Researcher: The target is UPF0235 protein CO073_04015 from the Parcubacteria group, and the binder is a 78-residue minibinder.
Target sequence: MPKKIIEIKVIPRSKENKVIEEGDNKLKVKLTAPPVDNKANFALVDILAEHYQVRRGQIAIISGVKDRNKKVQIEL
Starting binder, the first parent sequence: SEAAQRLERFESRATNMLFRYAGPILDKIAKEPSPKLRRALRQAVKDVYLRAALVLGRQMGVSDRAVRSFVEWSFAGQ

Modelled complex:
Amino acid sequence: MPKKIIEIKVIPRSKENKVIEEGDNKLKVKLTAPPVDNKANFALVDILAEHYQVRRGQIAIISGVKDRNKKVQIEL
Amino acid sequence: SEAAQRLERFESRATNMLFRYAGPILDKIAKEPSPKLRRALRQAVKDVYLRAALVLGRQMGVSDRAVRSFVEWSFAGQ
């Protein structure tokens, strides 16, 4: 049951999808997608799954679905 | 406000439900080359999801109007 809470700031409309680590459990995530809708949230979950080498089902957005500042839970 | 907090919690749970249960189907639909078929299949997924989202919203004290608005937002992009 180890779970990790990650604080994420999304930078939309970037030229590339990129994860930038900014400290313990803090990420800045650049997305090419325009401002957040649920398609952009799918893209976020996919990039995080790749970054942490976990499956999509191990990731849950626990706050900030419509906000650039999000909290995400990851089961490792 | 309490209503805003309920809405935010609903949106998180509904989004995670969509990722977990409809994500693979939506990924497959996105690869369908026929635009007309792709739109029809996506609409079918949206309709099923709306039914589930309305049940969840009622359990969490979120109005049907707010749930419908959220579902429209969720499927607004391609």
How does it sit?

Modeller: Mostly through binder helix 1, with helix 3 and the C-terminal tail alongside. In helix 1, F19 packs on target N41, F42, V45 and I61, L18 and L26 press on F42, E11 pairs with K66, and D27 pairs with R56. In helix 3, W73 covers V36, D37, N38, V65 and K66, next to S74 on N38. All of this is modelled: "better" and "worse" here come from computed interface scores, not from affinities measured in a lab.

Researcher: Start with R9->A in helix 1. R9 has no steady target contact. Can this mutant out-bind the parent sequence?

Modeller: No, the prediction is a tie, and the parent sequence stays. A9 touches nothing on the target either, so losing the long, charged side chain costs no visible contact.

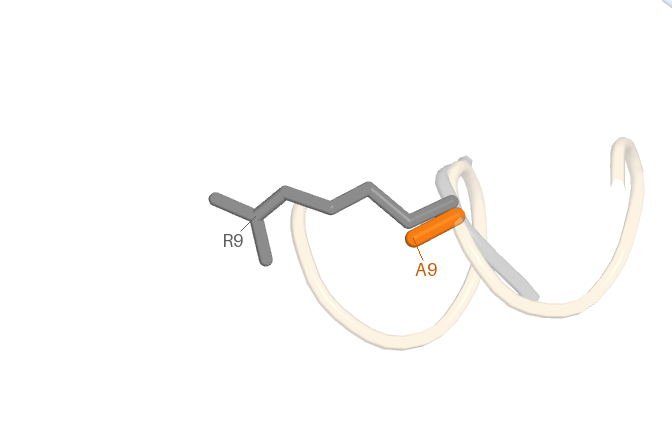
Close-up of R9->A, with the old side chain in gray and the new one in orange; no target residue is close enough to be drawn. In every panel, a dashed line is a polar contact in that particular model; a bond that most other predictions lack is treated as absent in the text.

Researcher: Next, S69->A + F70->D in helix 3. S69 has no steady contact, and F70 only grazes target N38, V65 and K66. Would this mutant bind less well than the parent sequence?

Modeller: Yes, it is predicted to bind less well, so the parent sequence stays. D70 gains a salt bridge with K66, but T15 loses its hydrogen bond to N38 and L26 its packing on F42. The new charge pair apparently doesn't make up for the rest, though the two replacements aren't separated.

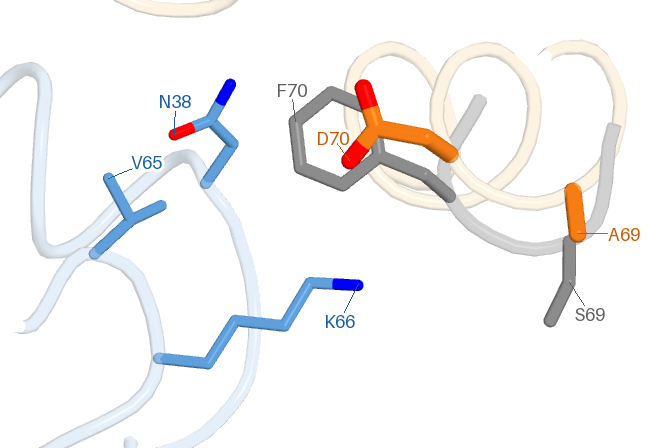
Close-up of S69->A + F70->D near target residues N38, V65 and K66.

Researcher: W73->Y, also in helix 3. W73 packs on V36, D37, N38, V65 and K66. Is predicted binding preserved?

Modeller: No, it's reduced, and the parent sequence stays. Y73 keeps D37, N38 and K66 and adds a backbone-to-backbone hydrogen bond with N38, but it no longer packs on V36 or V65. The smaller ring probably covers less of the surface.

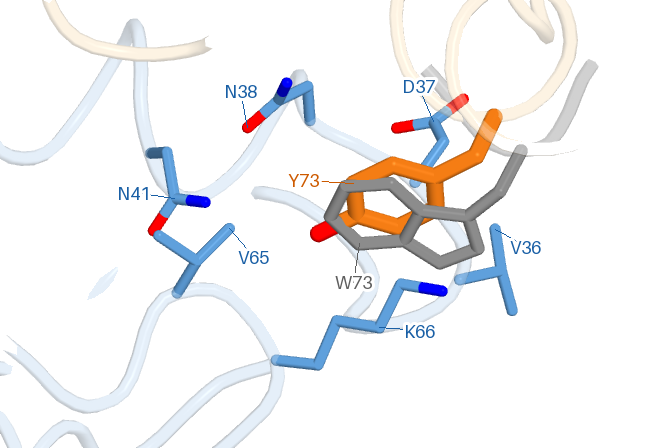
Close-up of W73->Y near target residues V36, D37, N38, N41, V65 and K66.

Researcher: Back in helix 1, N16->Y + F19->L. N16 packs on A60 and its side chain hydrogen-bonds to the backbone of I61; F19 packs on N41, F42, V45 and I61. Does the pair leave the modelled affinity intact?

Modeller: No, predicted affinity increases, and this mutant becomes the parent sequence. Y16 packs on G57 and A60 and bonds to the backbone of G57. L19 keeps only F42 and V45, and L26 lets go of F42. With fewer contacts in places, the list doesn't explain the gain, and neither replacement can claim it alone.

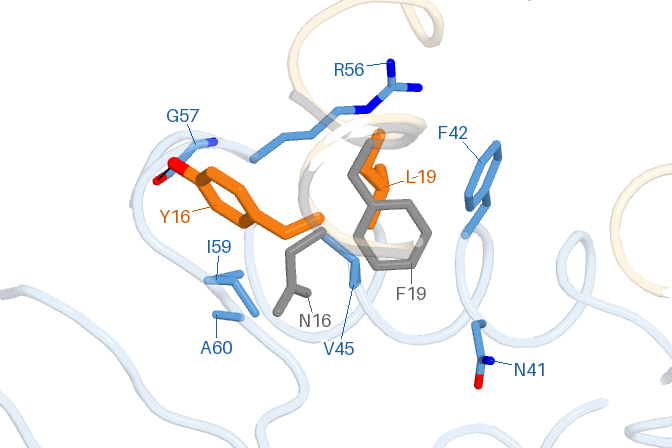
Close-up of N16->Y + F19->L near target residues N41, F42, V45, R56, G57, I59 and A60.

Researcher: On that new parent sequence, S74->W in helix 3. S74 packs on N38 and hydrogen-bonds to it. Can the mutant out-bind its parent?

Modeller: No, it is predicted to fall far short, and the parent sequence stays. W74 reaches N38 and F42, but L18 loses F42 and T15 loses its hydrogen bond to N38. A side chain this large probably crowds out neighbours that were already well placed.

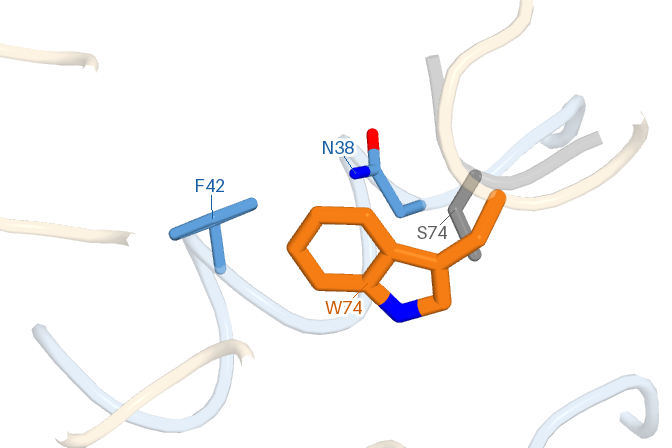
Close-up of S74->W near target residues N38 and F42.

Researcher: Now four at once: E8->S + T15->K + W73->R + G77->A. E8 packs on S63, T15 hydrogen-bonds to N38, W73 packs across V36, D37, N38, V65 and K66, and G77, in the tail, bonds to D37 through its backbone. Would this mutant bind less well?

Modeller: Yes, far less well by prediction, and the parent sequence stays. The model can't place this mutant reliably, so there are no new contacts to read. Swapping the broad aromatic W73 for a charged side chain beside K66 is a plausible cause, but four replacements share the blame.

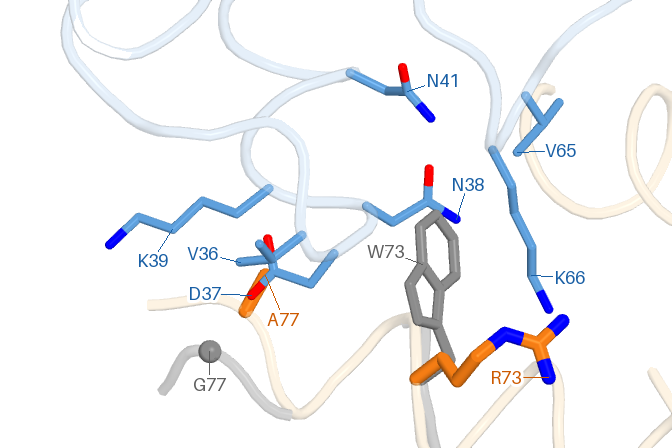
Close-up of W73->R and G77->A, laid onto the parent design's pose, near target residues V36, D37, N38, K39, N41, V65 and K66.

Researcher: Another four: S12->V + Y16->N + G23->R + V48->A. In helix 1, S12 packs on I62 and bonds to the backbone of I61 and I62, Y16 packs on G57 and A60, and G23 only brushes R56. V48, in helix 2, touches nothing. Is predicted binding preserved?

Modeller: Preserved and improved, so this mutant is the new parent sequence. V12 still packs on I62, N16 returns to A60 and the backbone of I61, and R23 packs on F42 and pairs with D46, despite sitting near the like-charged R56. The R23 to D46 charge pair probably helps, but the set is never split up.

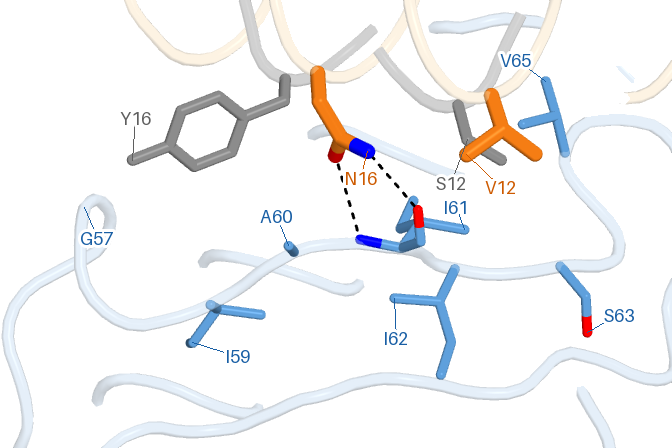
Close-up of S12->V and Y16->N near target residues G57, I59, A60, I61, I62, S63 and V65.

Researcher: Then R23->Y + D27->E, both in helix 1. R23 has the contacts you just gave, and D27 pairs with R56. Does this leave the modelled affinity intact?

Modeller: Yes, it's about the same, and the parent sequence stays. Y23 packs on F42, D46 and R56 and hydrogen-bonds to D46, while E27 keeps the salt bridge with R56. The polar link to D46 and the charge pair with R56 both survive, which fits a tie.

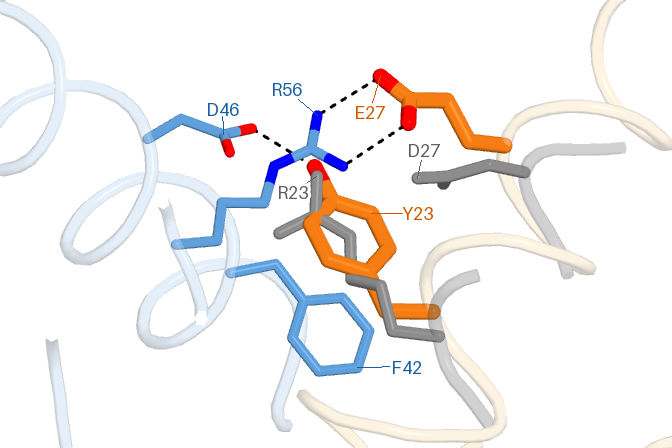
Close-up of R23->Y + D27->E near target residues F42, D46 and R56.

Researcher: A22->G, one position before R23. A22 has no steady target contact. Can this mutant out-bind the parent sequence?

Modeller: Yes, it is predicted to, and it becomes the parent sequence. G22 touches nothing either, but L26 now packs on F42 and F70 on V65. The benefit looks indirect, and the contacts don't show how it arises.

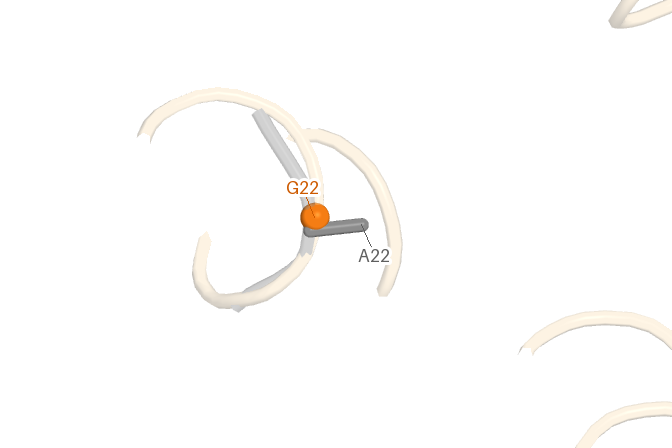
Close-up of A22->G; no target residue is close enough to be drawn.

Researcher: With G22 in place, L26->I + S74->H. L26 packs on F42; S74 packs on N38 and hydrogen-bonds to it. Would this mutant bind less well?

Modeller: Yes, less well by prediction, and the parent sequence stays. I26 still packs on F42 and H74 on N38, with a backbone hydrogen bond there too. But F70 loses V65 and W73 loses N38. The bulkier H74 may disturb its helix 3 neighbours, though I26 could share the cost.

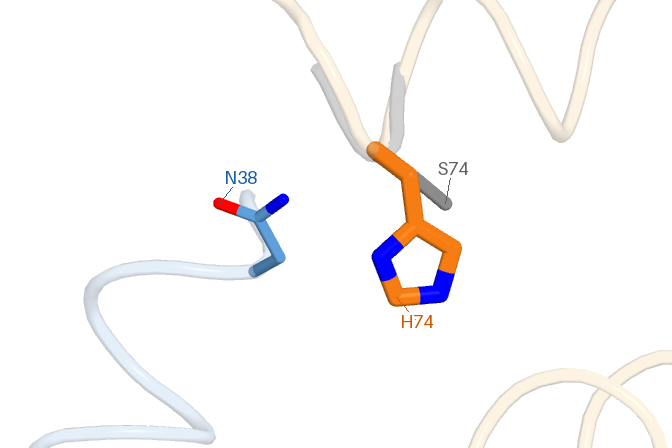
Close-up of S74->H near target residue N38.

Researcher: L18->Y + A76->M. L18, in helix 1, packs on F42; A76, in the tail, only comes near D37. Is predicted binding preserved?

Modeller: No, it's greatly reduced, and the parent sequence stays. Y18 still packs on F42 and M76 now packs on D37, but L26 loses F42. The larger, more polar Y18 may fit the crowded area around F42 poorly; M76 can't be ruled out.

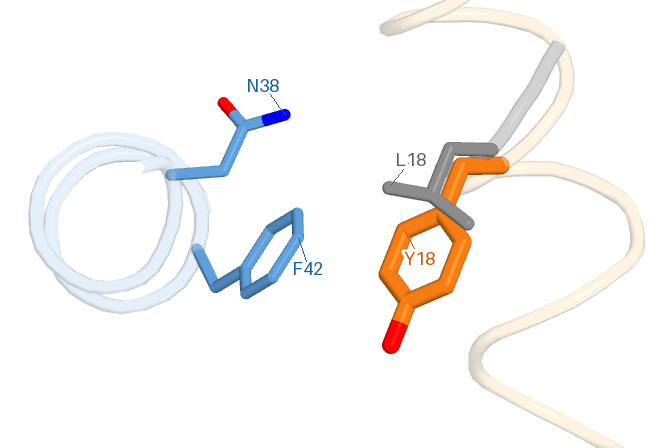
Close-up of L18->Y near target residues N38 and F42.

Researcher: V12->S + L19->F + R23->G + F70->N. V12 packs on I62, L19 on F42 and V45, R23 on F42 and R56 with its D46 salt bridge, and F70 on V65 and K66. Does this leave the modelled affinity intact?

Modeller: No, it drops a long way, and the parent sequence stays. F19 regains N41 and I61, and S12 bonds to the backbone of I61. Against that, G23 loses the D46 salt bridge, N70 hardly reaches K66, and S74 loses its hydrogen bond to N38. Losing both a charge pair and a nonpolar contact probably hurts, but the shares are unknown.

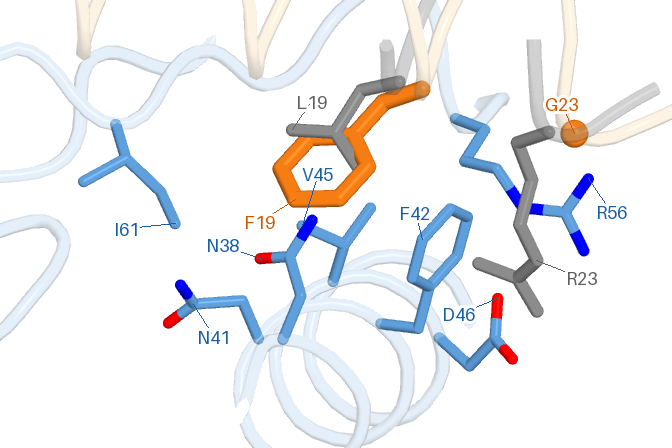
Close-up of L19->F and R23->G near target residues N38, N41, F42, V45, D46, R56 and I61.

Researcher: D27->E + S74->A. D27 pairs with R56, and S74 packs on N38 and hydrogen-bonds to it. Can this mutant out-bind the parent sequence?

Modeller: No, it ties by prediction, and the parent sequence stays. E27 keeps the R56 salt bridge, and A74 bonds to N38 through its backbone. L26 loses F42 and F70 loses V65, yet the score holds. Keeping the acid and a small residue at 74 seems to be enough.

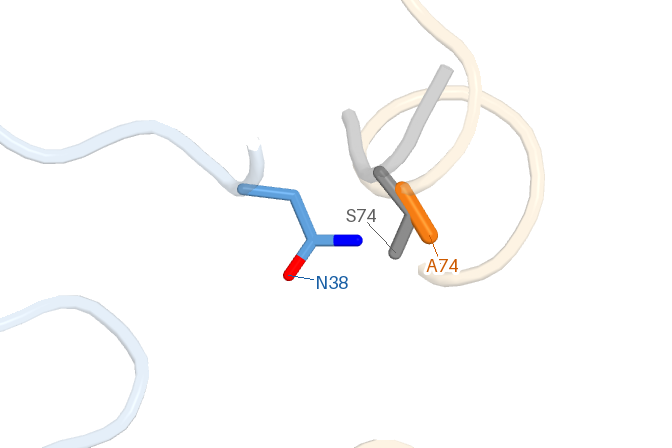
Close-up of S74->A near target residue N38.

Researcher: E8->D + V12->I, both in helix 1. E8 has no steady contact in this parent sequence, and V12 packs on I62. Would the mutant bind less well?

Modeller: No, about as well by prediction, so the parent sequence stays. I12 packs on I62 just as V12 does, and D8 touches nothing. One nonpolar side chain replaces another, which fits the tie, even though F70 loses V65.

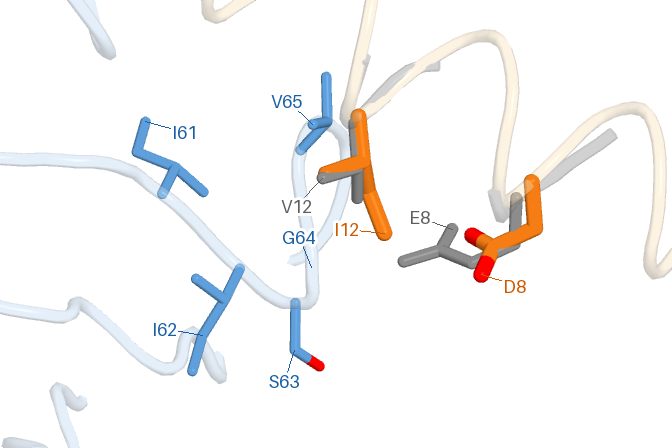
Close-up of E8->D + V12->I near target residues I61, I62, S63, G64 and V65.

Researcher: L26->D alone. L26 packs on F42. Is predicted binding preserved?

Modeller: No, it's reduced, and the parent sequence stays. D26 has no steady target contact, though T15 regains its hydrogen bond to N38. A charged side chain is a poor match for the nonpolar F42.

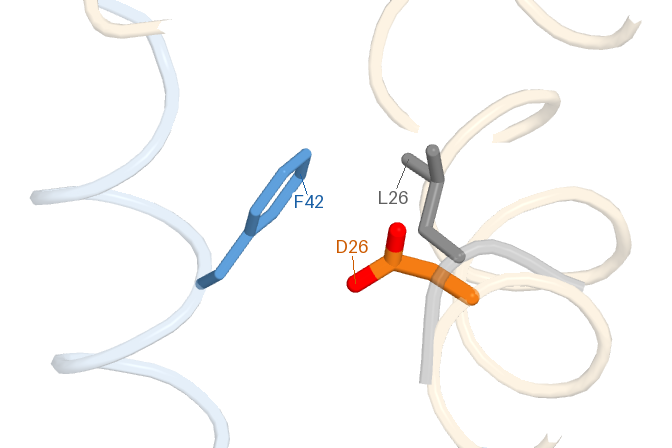
Close-up of L26->D near target residue F42.

Researcher: F70->E alone. F70 packs on V65 and K66. Does it leave the modelled affinity intact?

Modeller: No, affinity drops by prediction, and the parent sequence stays. E70 forms a salt bridge with K66 but gives up the packing on V65. Here the charge pair doesn't appear to repay the lost nonpolar contact.

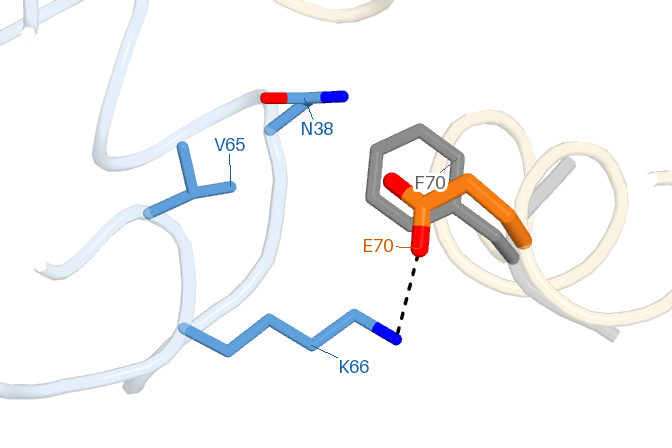
Close-up of F70->E near target residues N38, V65 and K66.

Researcher: E8->K + L19->K + D27->E + A76->D. E8 touches nothing steadily, L19 packs on F42 and V45, D27 pairs with R56, and A76 only comes near D37. Can this mutant out-bind the parent sequence?

Modeller: No, it is predicted to fall far short, and the parent sequence stays. Its placement is too uncertain to read contacts from. K19 would put a charge against F42 and V45, a likely problem, but the four aren't separated.

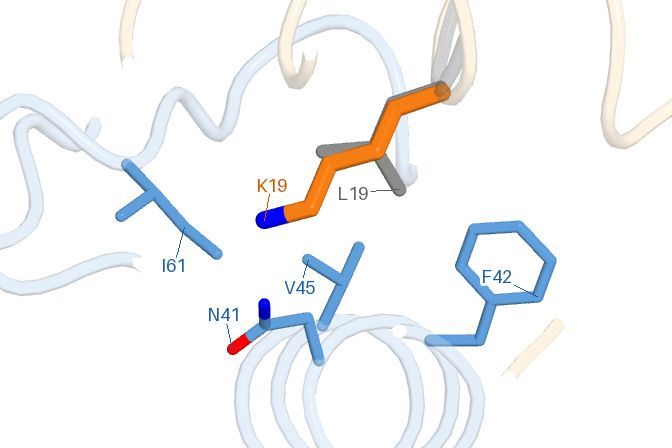
Close-up of L19->K, laid onto the parent design's pose, near target residues N41, F42, V45 and I61.

Researcher: E8->L + N16->M + W73->H + S74->H. E8 is free of steady contacts, N16 packs on A60 and bonds to the backbone of I61, W73 packs on D37, N38, V65 and K66 and bonds to the backbone of V36, and S74 holds N38. Would this mutant bind less well?

Modeller: Yes, far less well by prediction, and the parent sequence stays. Again the model gives no dependable placement. H73 is smaller and more polar than W73, a plausible part of the loss, but no single replacement can be blamed.

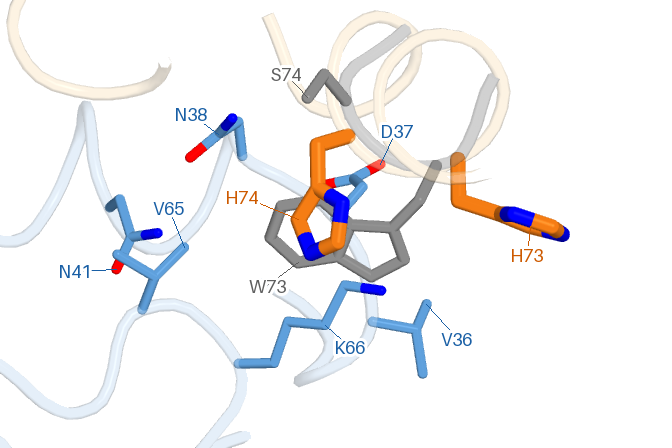
Close-up of W73->H and S74->H, laid onto the parent design's pose, near target residues V36, D37, N38, N41, V65 and K66.

Researcher: So which sequence is best overall?

Modeller: The parent sequence set by A22->G, predicted to bind far better than the starting design. It differs from the start by S12->V, F19->L, A22->G, G23->R and V48->A, with N16 back in place.
Best design: SEAAQRLERFEVRATNMLLRYGRPILDKIAKEPSPKLRRALRQAVKDAYLRAALVLGRQMGVSDRAVRSFVEWSFAGQ

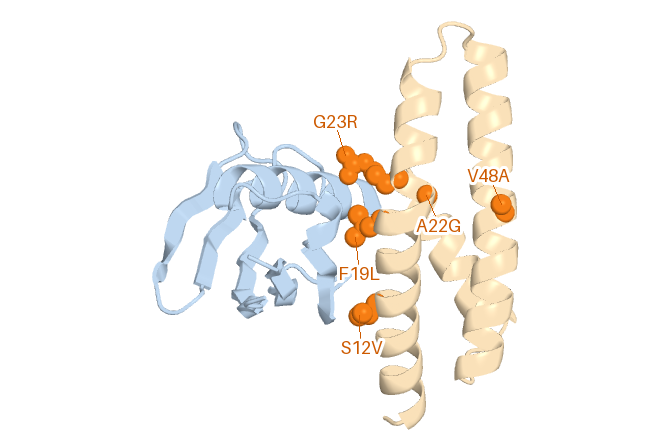
The whole final complex, with the target in pale blue, the binder in pale orange, and the side chains that differ from the start as orange spheres.

Researcher: What does this target want from a binder?

Modeller: The predictions favor a nonpolar patch on helix 1 facing F42, V45 and I62. At 26, leucine beats aspartate in a clean comparison. Leucine at 18 and 19 and valine or isoleucine at 12 also look favorable, though those come from combined replacements.

Around that patch, charge should match charge. An acid at 27, D or E, suits R56, and R or Y at 23 can engage D46.

On helix 3, the predictions favor a broad aromatic at 73: even tyrosine does worse than tryptophan. Position 70 favors phenylalanine over an acid, despite K66 being in reach. Position 74 wants something small: tryptophan alone is very costly, histidine appears only in losing combinations, and alanine ties alongside D27->E.

Position 16 is less clear, since both N and Y appear in improved mutants. Position 22 favors glycine over alanine, for reasons the contacts don't show. What to avoid is charge facing F42, bulk at 74, and trading nonpolar cover near V65 for a salt bridge with K66.